A tyrosine on one helix of the target, a transcriptional repressor from Cohnella zeiphila, meets both chains of the starting antibody Fv. The structures and binding effects described here are predicted by computation, not measured in a laboratory.

Target: MESMLNRMSEAGLRITEQRKKMAKLFAESPGFVSAGEIFLYLRSFYSGLSYDTVYRNLRLLLKLELVELVHFEDGNKFRINRDEKPSHHHHFICLACDYVMPIEYCPMASLPALPDSVTVIKHRFDVYGYCGNCGKNRKPEVTYSA

Starting Fv: VH: QVQLVQSGAEVKKPGSSVKVSCKASGGSVRTLLISWVRQAPGQGLEWMGWILSRWSTTNYAQKFQGRVIITADESSNTAYMELNSLKSEDTAVYYCAKLPLDFFPSSDSSYYHDIEIWGQGTMVTVSS VL: DIVLTQTPLSLPVSLGDQASISCRSSQSLEQSNGDINLHWYLQKPGQSPKLLIYKVSNRASGVPDRFSGSGSGTDFTLKISRVEAEDLGVYFCSQDLLGLTITFGAGTKLELK

In silico complex, binder last:
Amino acid sequence: MESMLNRMSEAGLRITEQRKKMAKLFAESPGFVSAGEIFLYLRSFYSGLSYDTVYRNLRLLLKLELVELVHFEDGNKFRINRDEKPSHHHHFICLACDYVMPIEYCPMASLPALPDSVTVIKHRFDVYGYCGNCGKNRKPEVTYSA
Amino acid sequence: QVQLVQSGAEVKKPGSSVKVSCKASGGSVRTLLISWVRQAPGQGLEWMGWILSRWSTTNYAQKFQGRVIITADESSNTAYMELNSLKSEDTAVYYCAKLPLDFFPSSDSSYYHDIEIWGQGTMVTVSS
Amino acid sequence: DIVLTQTPLSLPVSLGDQASISCRSSQSLEQSNGDINLHWYLQKPGQSPKLLIYKVSNRASGVPDRFSGSGSGTDFTLKISRVEAEDLGVYFCSQDLLGLTITFGAGTKLELK
């Protein structure tokens, strides 16, 4: 929480009470959460809170790379970006619980060279599946990615 | 796949309470927003409330406020719905469910994820 | 509170007919981002409800393309282009006002003439 608040302040954000509560939410939630879940949680503290206010803050945190977003079939989910180098996102992500594991290997080292005219700003390599606890008695599935 | 398995049918007297369980398997109750929905015989669906077990946050439909208690226990991976002061009108099938809730536009459905999940239902009969 | 009014409440059909079910909301369901959390379920006798269509027009996994949803604002429609025996049952529309309230229509029974 303090690390996220410091990062928000360093990015020039005013640290309002709503933003403190949002930072606490992300610090205490190791997995991915939807914007709807965030709204419902925060609404329990701020009865006048609008969904648009939550949405705008989430987009701001994404722009600042303080949180990351993953597209799930049932909607977009967010989690705190804990990477010291946020331009490198390599994780195994469980589809059924909060389990997230960093993947230490960076696949950029194994890719063919990009043209010299290309400047790489960031990359993402995420593996989706079920952790040991959630994968028990499941049949493997093939996931299409665009 | 995540599944929700509910406790068995119950017969209750007026004035008593019932507590229905909803066990998650293949996933964690912690990552689910679990709603409770009931259906009286021959009638439509009626939302009772939900729980965000991650933050112990609940929301109850106004009709059930003060009579319903929804809880979750992460150690047993189980959610519960307790309905107090039962009346004959409370005779119904009670479902636990993850309902589709998404406040951002989905750009692509390229990942497998359970968008909605229903338990099998628990018949609660309230009779003298 | 948001009230969903379904019409008709009973819809007798012959197999192969087109079917159309209406759901009208007491207030607009459009969010500022353009999303509309209006969903359709089918419930067969003795079974749990099963999601057919989410967010007005998106078919859930395994739902045949003979099912389509449309609408905006307060008026929504579920269409079945060619009714099959497995389509018989009760259809419900539902809304989730950003999760603050969840309501269901009274249902439309699709049944054989």
């Amino acid at each position: 929480m303090e690390s996220m608040l410091n990062r928000m302040s360093e990015a020039g954000l005013r640290i309002t009470e709503q933003r403190k509560k949002m930072a606490k939410l992300f610090a205490e939630s190791p997995g991915f959460v939807s914007a709807g879940e965030i709204f419902l949680y925060l609404r329990s503290f701020y009865s006048g809170l609008s969904y648009d206010t939550v949405y705008r803050n989430l987009r701001l945190l994404l722009k600042l790379e303080l949180v990351e977003l993953v597209h799930f079939e049932d909607g977009n989910k967010f989690r705190i970006n804990r990477d010291e180098k946020p331009s490198h996102h390599h994780h195994f992500i469980c589809l059924a619980c909060d389990y997230v594991m960093p993947i230490e290997y960076c696949p950029m080292a194994s890719l063919p060279a990009l043209p010299d005219s290309v400047t790489v700003i960031k990359h993402r390599f995420d593996v989706y599946g079920y952790c040991g606890n959630c994968g028990k008695n499941r049949k493997p599935e093939v996931t299409y990615s665009a | 796949q995540v599944q929700l398995v509910q406790s068995g049918a119950e017969v209750k007297k007026p004035g008593s309470s019932v507590k229905v369980s909803c066990k998650a398997s293949g996933g964690s109750v912690r990552t689910l927003l679990i709603s409770w929905v009931r259906q009286a015989p021959g009638q439509g669906l009626e939302w009772m409330g939900w729980i965000l077990s991650r933050w112990s946050t609940t929301n109850y439909a106004q009709k059930f406020q003060g009579r319903v208690i929804i809880t979750a226990d992460e150690s047993s991976n189980t959610a519960y719905m307790e309905l107090n002061s039962l009346k004959s009108e409370d005779t119904a099938v009670y479902y636990c469910a993850k309902l589709p809730l998404d406040f951002f536009p989905s750009s692509d459905s390229s990942y497998y994820h359970d968008i909605e999940i229903w338990g099998q239902g628990t018949m609660v009969t309230v009779s003298s | 509170d948001i009230v969903l009014t379904q019409t008709p409440l009973s819809l007798p059909v012959s197999l192969g007919d087109q079917a159309s079910i209406s759901c009208r909301s007491s207030q607009s369901l459009e969010q500022s981002n353009g999303d509309i959390n209006l969903h359709w379920y089918l419930q067969k006798p003795g079974q749990s409800p099963k999601l057919l269509i989410y967010k007005v027009s998106n078919r859930a996994s395994g739902v045949p393309d003979r099912f389509s949803g449309s609408g905006s604002g307060t008026d929504f429609t579920l269409k079945i282009s060619r009714v099959e025996a497995e389509d018989l049952g009760v259809y419900f529309c539902s809304q989730d006002l950003l999760g603050l309230t969840i309501t269901f229509g009274a249902g439309t029974k699709l049944e054989l003439k």

That tyrosine is Tyr51. Target residues carry no prefix, while binder residues are marked HC (heavy chain) or LC (light chain) and numbered sequentially along each chain. Each variant is compared with the parent sequence, the best design so far.

## Variant 1

HC Thr31Asn with HC Tyr112Lys: predicted binding holds steady, and the parent sequence stays. In CDR-H1, asparagine trades a hydrogen bond to the Ala96 backbone and packing against Cys97 and Asp98 for a hydrogen bond to Asp98. In CDR-H3, lysine rests against Glu73, which tyrosine only grazed, but HC Asp114 approaches the like-charged Asp74. Gains and costs may cancel.

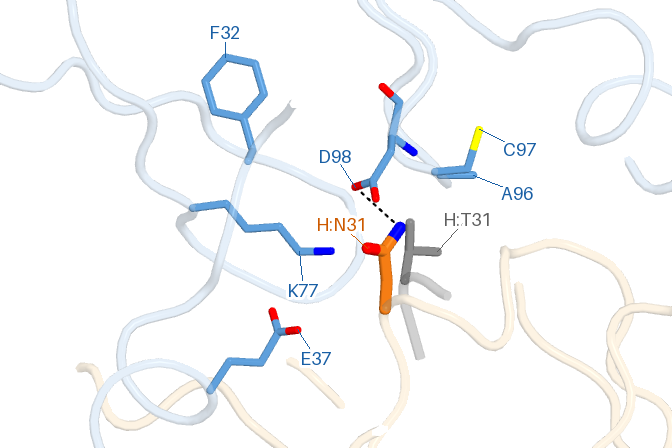
HC Thr31Asn near Ala96, Cys97 and Asp98, with the old side chain gray, the new one orange and target residues blue. Here and below, any dashes link polar atoms that lie close in one sampled model; some don't hold up in repeat predictions, and the text doesn't count them.

## Variant 2

Applied to the parent sequence, HC Phe104Trp and LC Leu98Phe are predicted to favor binding, and both are carried forward. The CDR-H3 tryptophan keeps Tyr55, Leu58, Asn76 and Phe78 as neighbors and adds Arg59, Leu62 and Leu69, giving up Ala35 and a backbone hydrogen bond to Tyr51. In CDR-L3, phenylalanine meets Phe39 and Tyr51 as leucine did. Larger aromatic surfaces plausibly cover these mostly hydrophobic patches better, though neither mutation is tested alone.

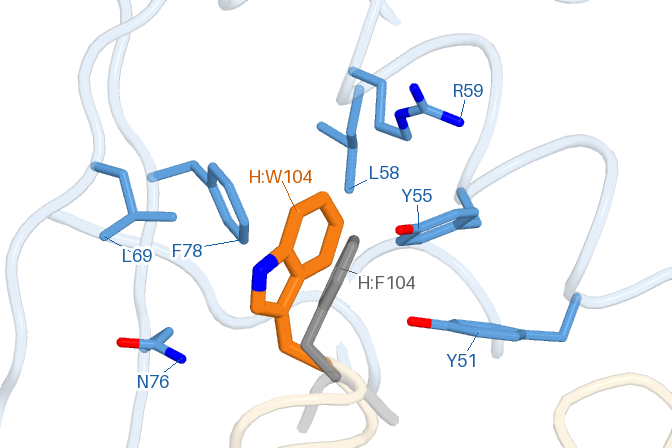
HC Phe104Trp among Tyr55, Leu58, Arg59, Leu69 and Phe78.

## Variant 3

Following HC Gly26Glu and LC Ser32Arg, the Fv is expected to bind about as strongly as before, so neither is kept. The CDR-H1 glutamate only brushes Arg138, losing glycine's backbone hydrogen bond. The CDR-L1 arginine drops serine's hydrogen bond to Asp52 and sits near the positive Arg56. These unfavorable-looking contacts do not explain the neutral result.

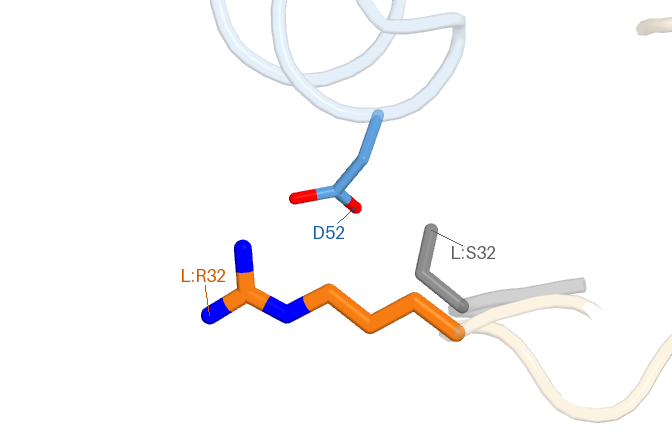
LC Ser32Arg beside Asp52, with the old binder overlaid on the new pose.

## Variant 4

Swapped into the parent sequence, HC Phe103Thr and HC Pro105Leu impair modelled binding and are discarded. The CDR-H3 phenylalanine lay against Gly36, Phe39 and Tyr51, with a backbone hydrogen bond to Tyr51; threonine makes no lasting contact. Leucine only skims Tyr55, where proline sat closely. HC Leu101 also loses its backbone hydrogen bonds, suggesting that removing the two rings unsettles the loop.

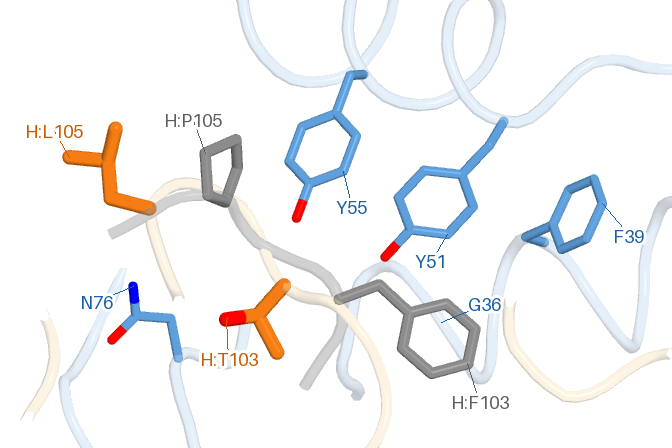
HC Phe103Thr and HC Pro105Leu near Gly36, Phe39, Tyr51 and Tyr55.

## Variant 5

For HC Leu101Arg with LC Phe98Ser, the predicted outcome is a loss of affinity, and the parent sequence stands. HC Leu101 fits against Gly36 and Glu37 while its backbone hydrogen-bonds to Ser34 and Gly36; arginine touches Leu40 instead. The LC serine gains a backbone hydrogen bond to Arg43 but has no ring to cover Phe39 and Tyr51. Either loss could be responsible.

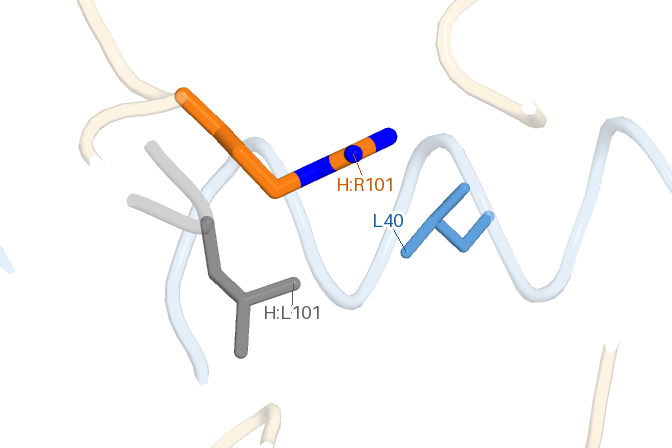
HC Leu101Arg beside Leu40, with the old binder overlaid on the new pose.

## Variant 6

Once HC Asp102Lys and HC Tyr111Thr are made, the Fv is predicted to grip more loosely, so both are dropped. Aspartate nestled against Gly75 and Asn76 and hydrogen-bonded to the Asn76 backbone, whereas the long, positive lysine finds no stable partner. HC position 111 makes no persistent contact either way, so the lysine is the likelier cause.

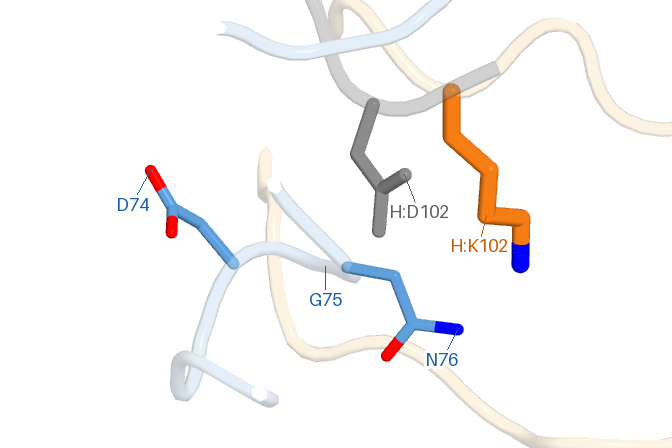
HC Asp102Lys near Asp74, Gly75 and Asn76.

## Variant 7

HC Trp55Val with HC Pro105Val: computed binding deteriorates sharply, and neither is retained. The CDR-H2 tryptophan spanned Leu25, Val33, Glu37 and Tyr41, but the smaller valine reaches only Leu25 and Tyr41. In CDR-H3, proline's contact with Tyr55 disappears, as do the backbone hydrogen bonds of HC Leu101. Reduced packing and a less constrained loop may both contribute.

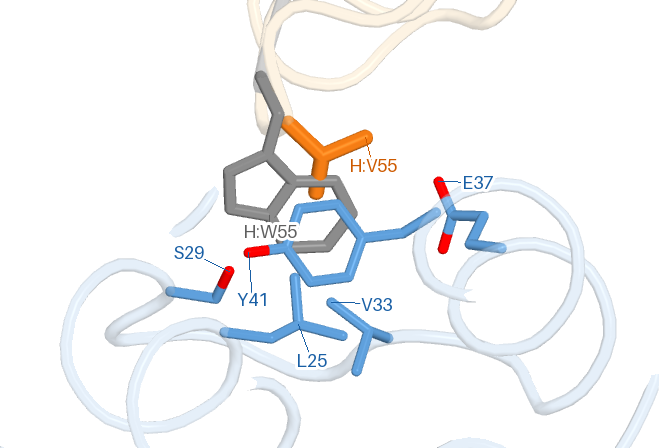
HC Trp55Val among Leu25, Val33, Glu37 and Tyr41.

## Variant 8

Applied together, HC Thr57Met and HC Asp102His are predicted to be binding-neutral, leaving the parent sequence unchanged. In CDR-H2, methionine settles against Leu40, which threonine hardly reached. Histidine gives up Asn76 but keeps Gly75 and adds Ser34. Read alongside the lysine variant, this suggests that staying in contact matters more than negative charge at HC position 102.

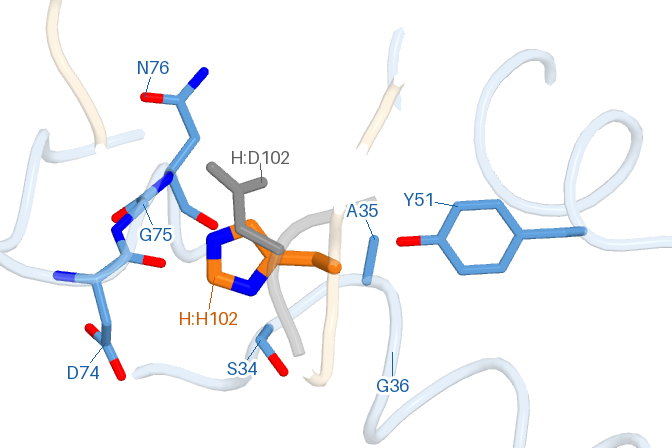
HC Asp102His near Ser34, Gly75 and Asn76.

## Variant 9

Following HC Arg54Ser and LC Ser32Leu, the Fv is expected to bind far more weakly, and both are rejected. The CDR-H2 arginine formed salt bridges with Glu37 and Asp98, touched Val33 and hydrogen-bonded to the Phe32 backbone; the LC serine hydrogen-bonded to Asp52. This variant cannot be placed reliably on the target, so its contacts are unknown. Lost charge pairing is a plausible cause, especially as LC position 32 tolerated arginine.

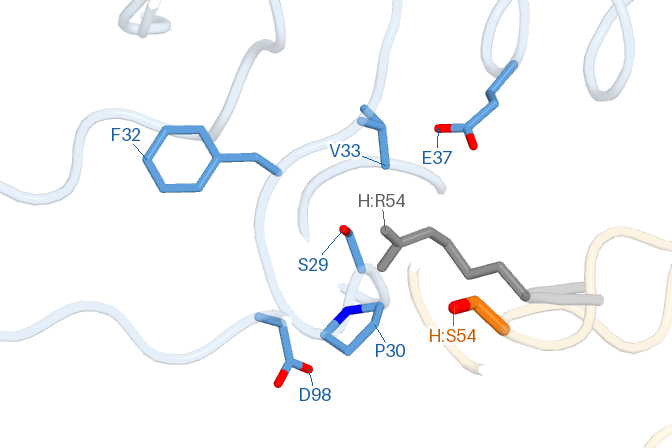
HC Arg54Ser near Phe32, Val33, Glu37 and Asp98.

## Variant 10

Swapped into the parent sequence, HC Leu33Pro and HC Leu101Ile severely impair modelled binding and are set aside. The CDR-H1 proline loses leucine's contact with Leu40, and isoleucine holds none of Ser34, Gly36 or Glu37. Both HC Arg54 salt bridges also vanish. Proline restricts the backbone and isoleucine branches close to it, so either might distort its loop.

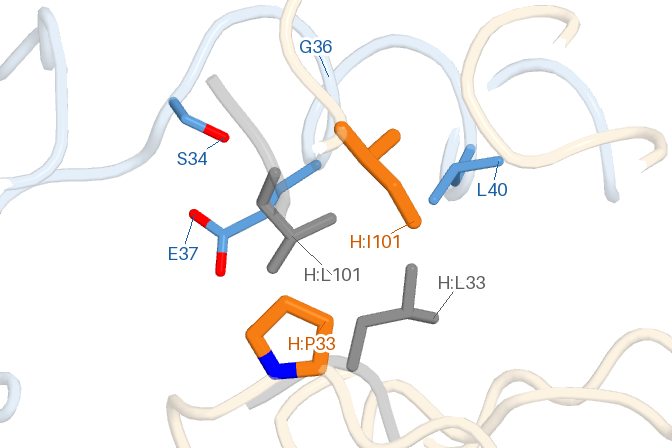
HC Leu101Ile and HC Leu33Pro near Ser34, Gly36, Glu37 and Leu40.

## Variant 11

For HC Thr31Ile with HC Thr57Ile, the predicted outcome is a gain of affinity, and both join the parent sequence. HC Ile31 keeps contact with Cys97 and releases Asp98. HC Ile57 now presses against Leu40, as does HC Leu52, while HC Ser28 and HC Trp55 gain hydrogen bonds to the Ala96 and Glu37 backbones, respectively. Added hydrophobic surface may help, but methionine also reached Leu40 without a net gain, so that contact alone is an incomplete explanation.

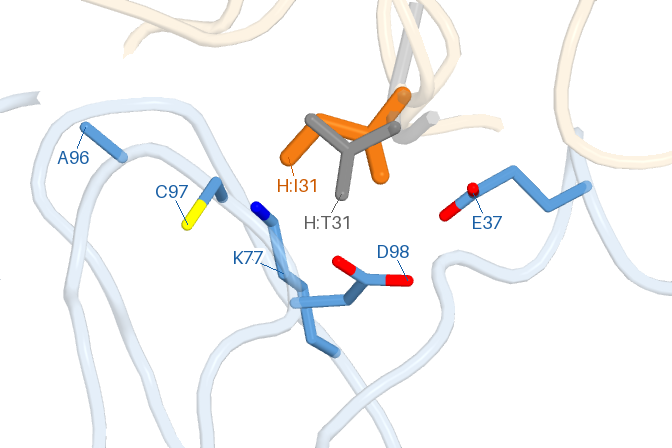
HC Thr31Ile near Ala96, Cys97 and Asp98.

## Variant 12

Once HC Phe103Met and HC Trp104Tyr are made, the Fv is predicted to grip more loosely, and neither is kept. The pose shifts: methionine leaves the patch around Phe39 and Tyr51 and merely grazes Asp74, while tyrosine replaces tryptophan's broad packing with glancing contacts. The flexible chain and the smaller, more polar ring probably fill these surfaces less well.

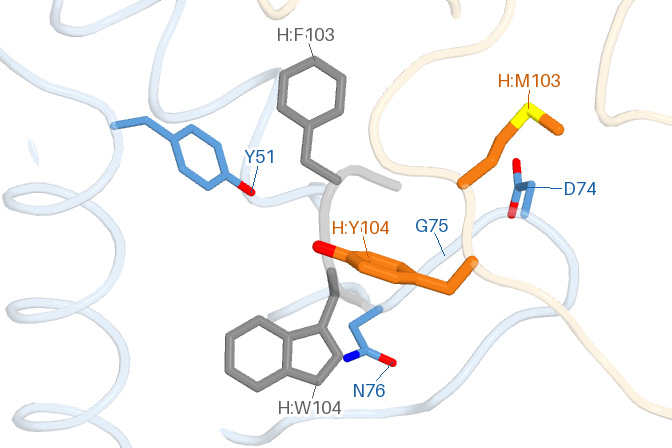
HC Trp104Tyr and HC Phe103Met near Tyr51, Asp74 and Asn76, with the old binder overlaid on the new pose.

## Variant 13

HC Phe103Tyr with HC Ser110Asp: computed binding holds steady, and the parent sequence stays. Tyrosine reproduces phenylalanine's contacts with Ala35, Gly36, Phe39 and Tyr51, including the backbone hydrogen bond. Neither residue at HC position 110 engages the target consistently. Since threonine and methionine both lost this patch, an aromatic ring appears to be what suits HC position 103.

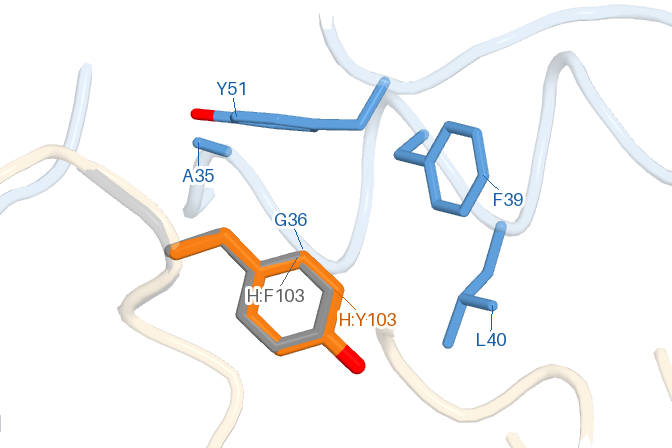
HC Phe103Tyr among Ala35, Gly36, Phe39 and Tyr51.

## Variant 14

Applied to the parent sequence, HC Leu101Phe and HC Tyr112Leu are predicted to disfavor binding and are not adopted. Phenylalanine keeps Gly36 and Glu37 and adds Leu40, but loses the backbone hydrogen bonds to Ser34 and Gly36. HC Leu112 newly touches Gly75, while HC Asp102 loses that contact and its bond to the Asn76 backbone. The extra packing apparently cannot repay the lost hydrogen bonds.

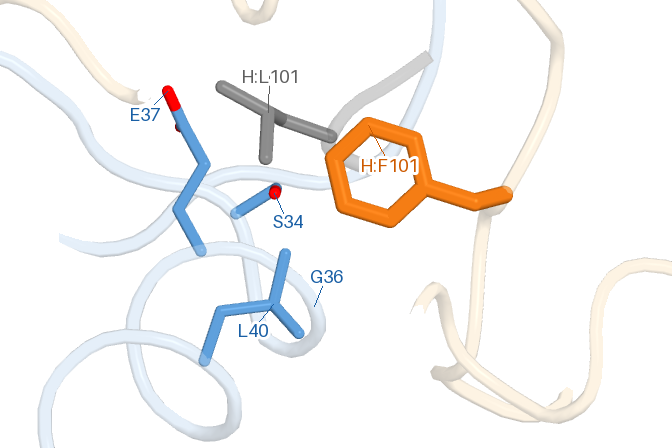
HC Leu101Phe near Ser34, Gly36, Glu37 and Leu40, with the old binder overlaid on the new pose.

## What the predictions favor

The best design is variant 11, carrying HC Thr31Ile, HC Thr57Ile, HC Phe104Trp and LC Leu98Phe. Its predicted binding is far better than the starting Fv's, with moderate confidence in the modelled interface.

Final Fv: VH: QVQLVQSGAEVKKPGSSVKVSCKASGGSVRILLISWVRQAPGQGLEWMGWILSRWSITNYAQKFQGRVIITADESSNTAYMELNSLKSEDTAVYYCAKLPLDFWPSSDSSYYHDIEIWGQGTMVTVSS VL: DIVLTQTPLSLPVSLGDQASISCRSSQSLEQSNGDINLHWYLQKPGQSPKLLIYKVSNRASGVPDRFSGSGSGTDFTLKISRVEAEDLGVYFCSQDLFGLTITFGAGTKLELK

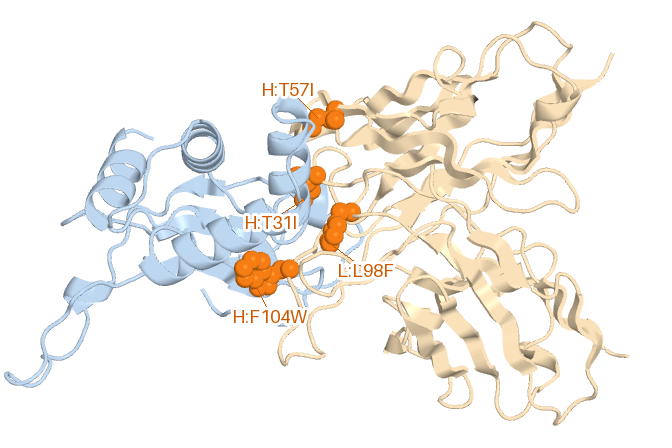
The final complex, with the target pale blue, the binder pale orange and mutated side chains as orange spheres.

The predictions favor aromatic coverage around Phe39, Tyr51 and Tyr55: phenylalanine or tyrosine at HC position 103, together with HC Trp104 and LC Phe98. Nearby, they favor HC Leu101 with its backbone bonded to Ser34 and Gly36, HC Pro105 against Tyr55, and a residue at HC position 102 that stays against Gly75. In the other heavy-chain loops, they favor the broad HC Trp55, the positive HC Arg54 between Glu37 and Asp98, and nonpolar side chains facing Cys97 and Leu40.

They argue against shrinking the aromatic residues, removing the arginine's charge, or replacing HC Leu101, even with another hydrophobic residue. Because every variant pairs two mutations, these single-position preferences remain inferences.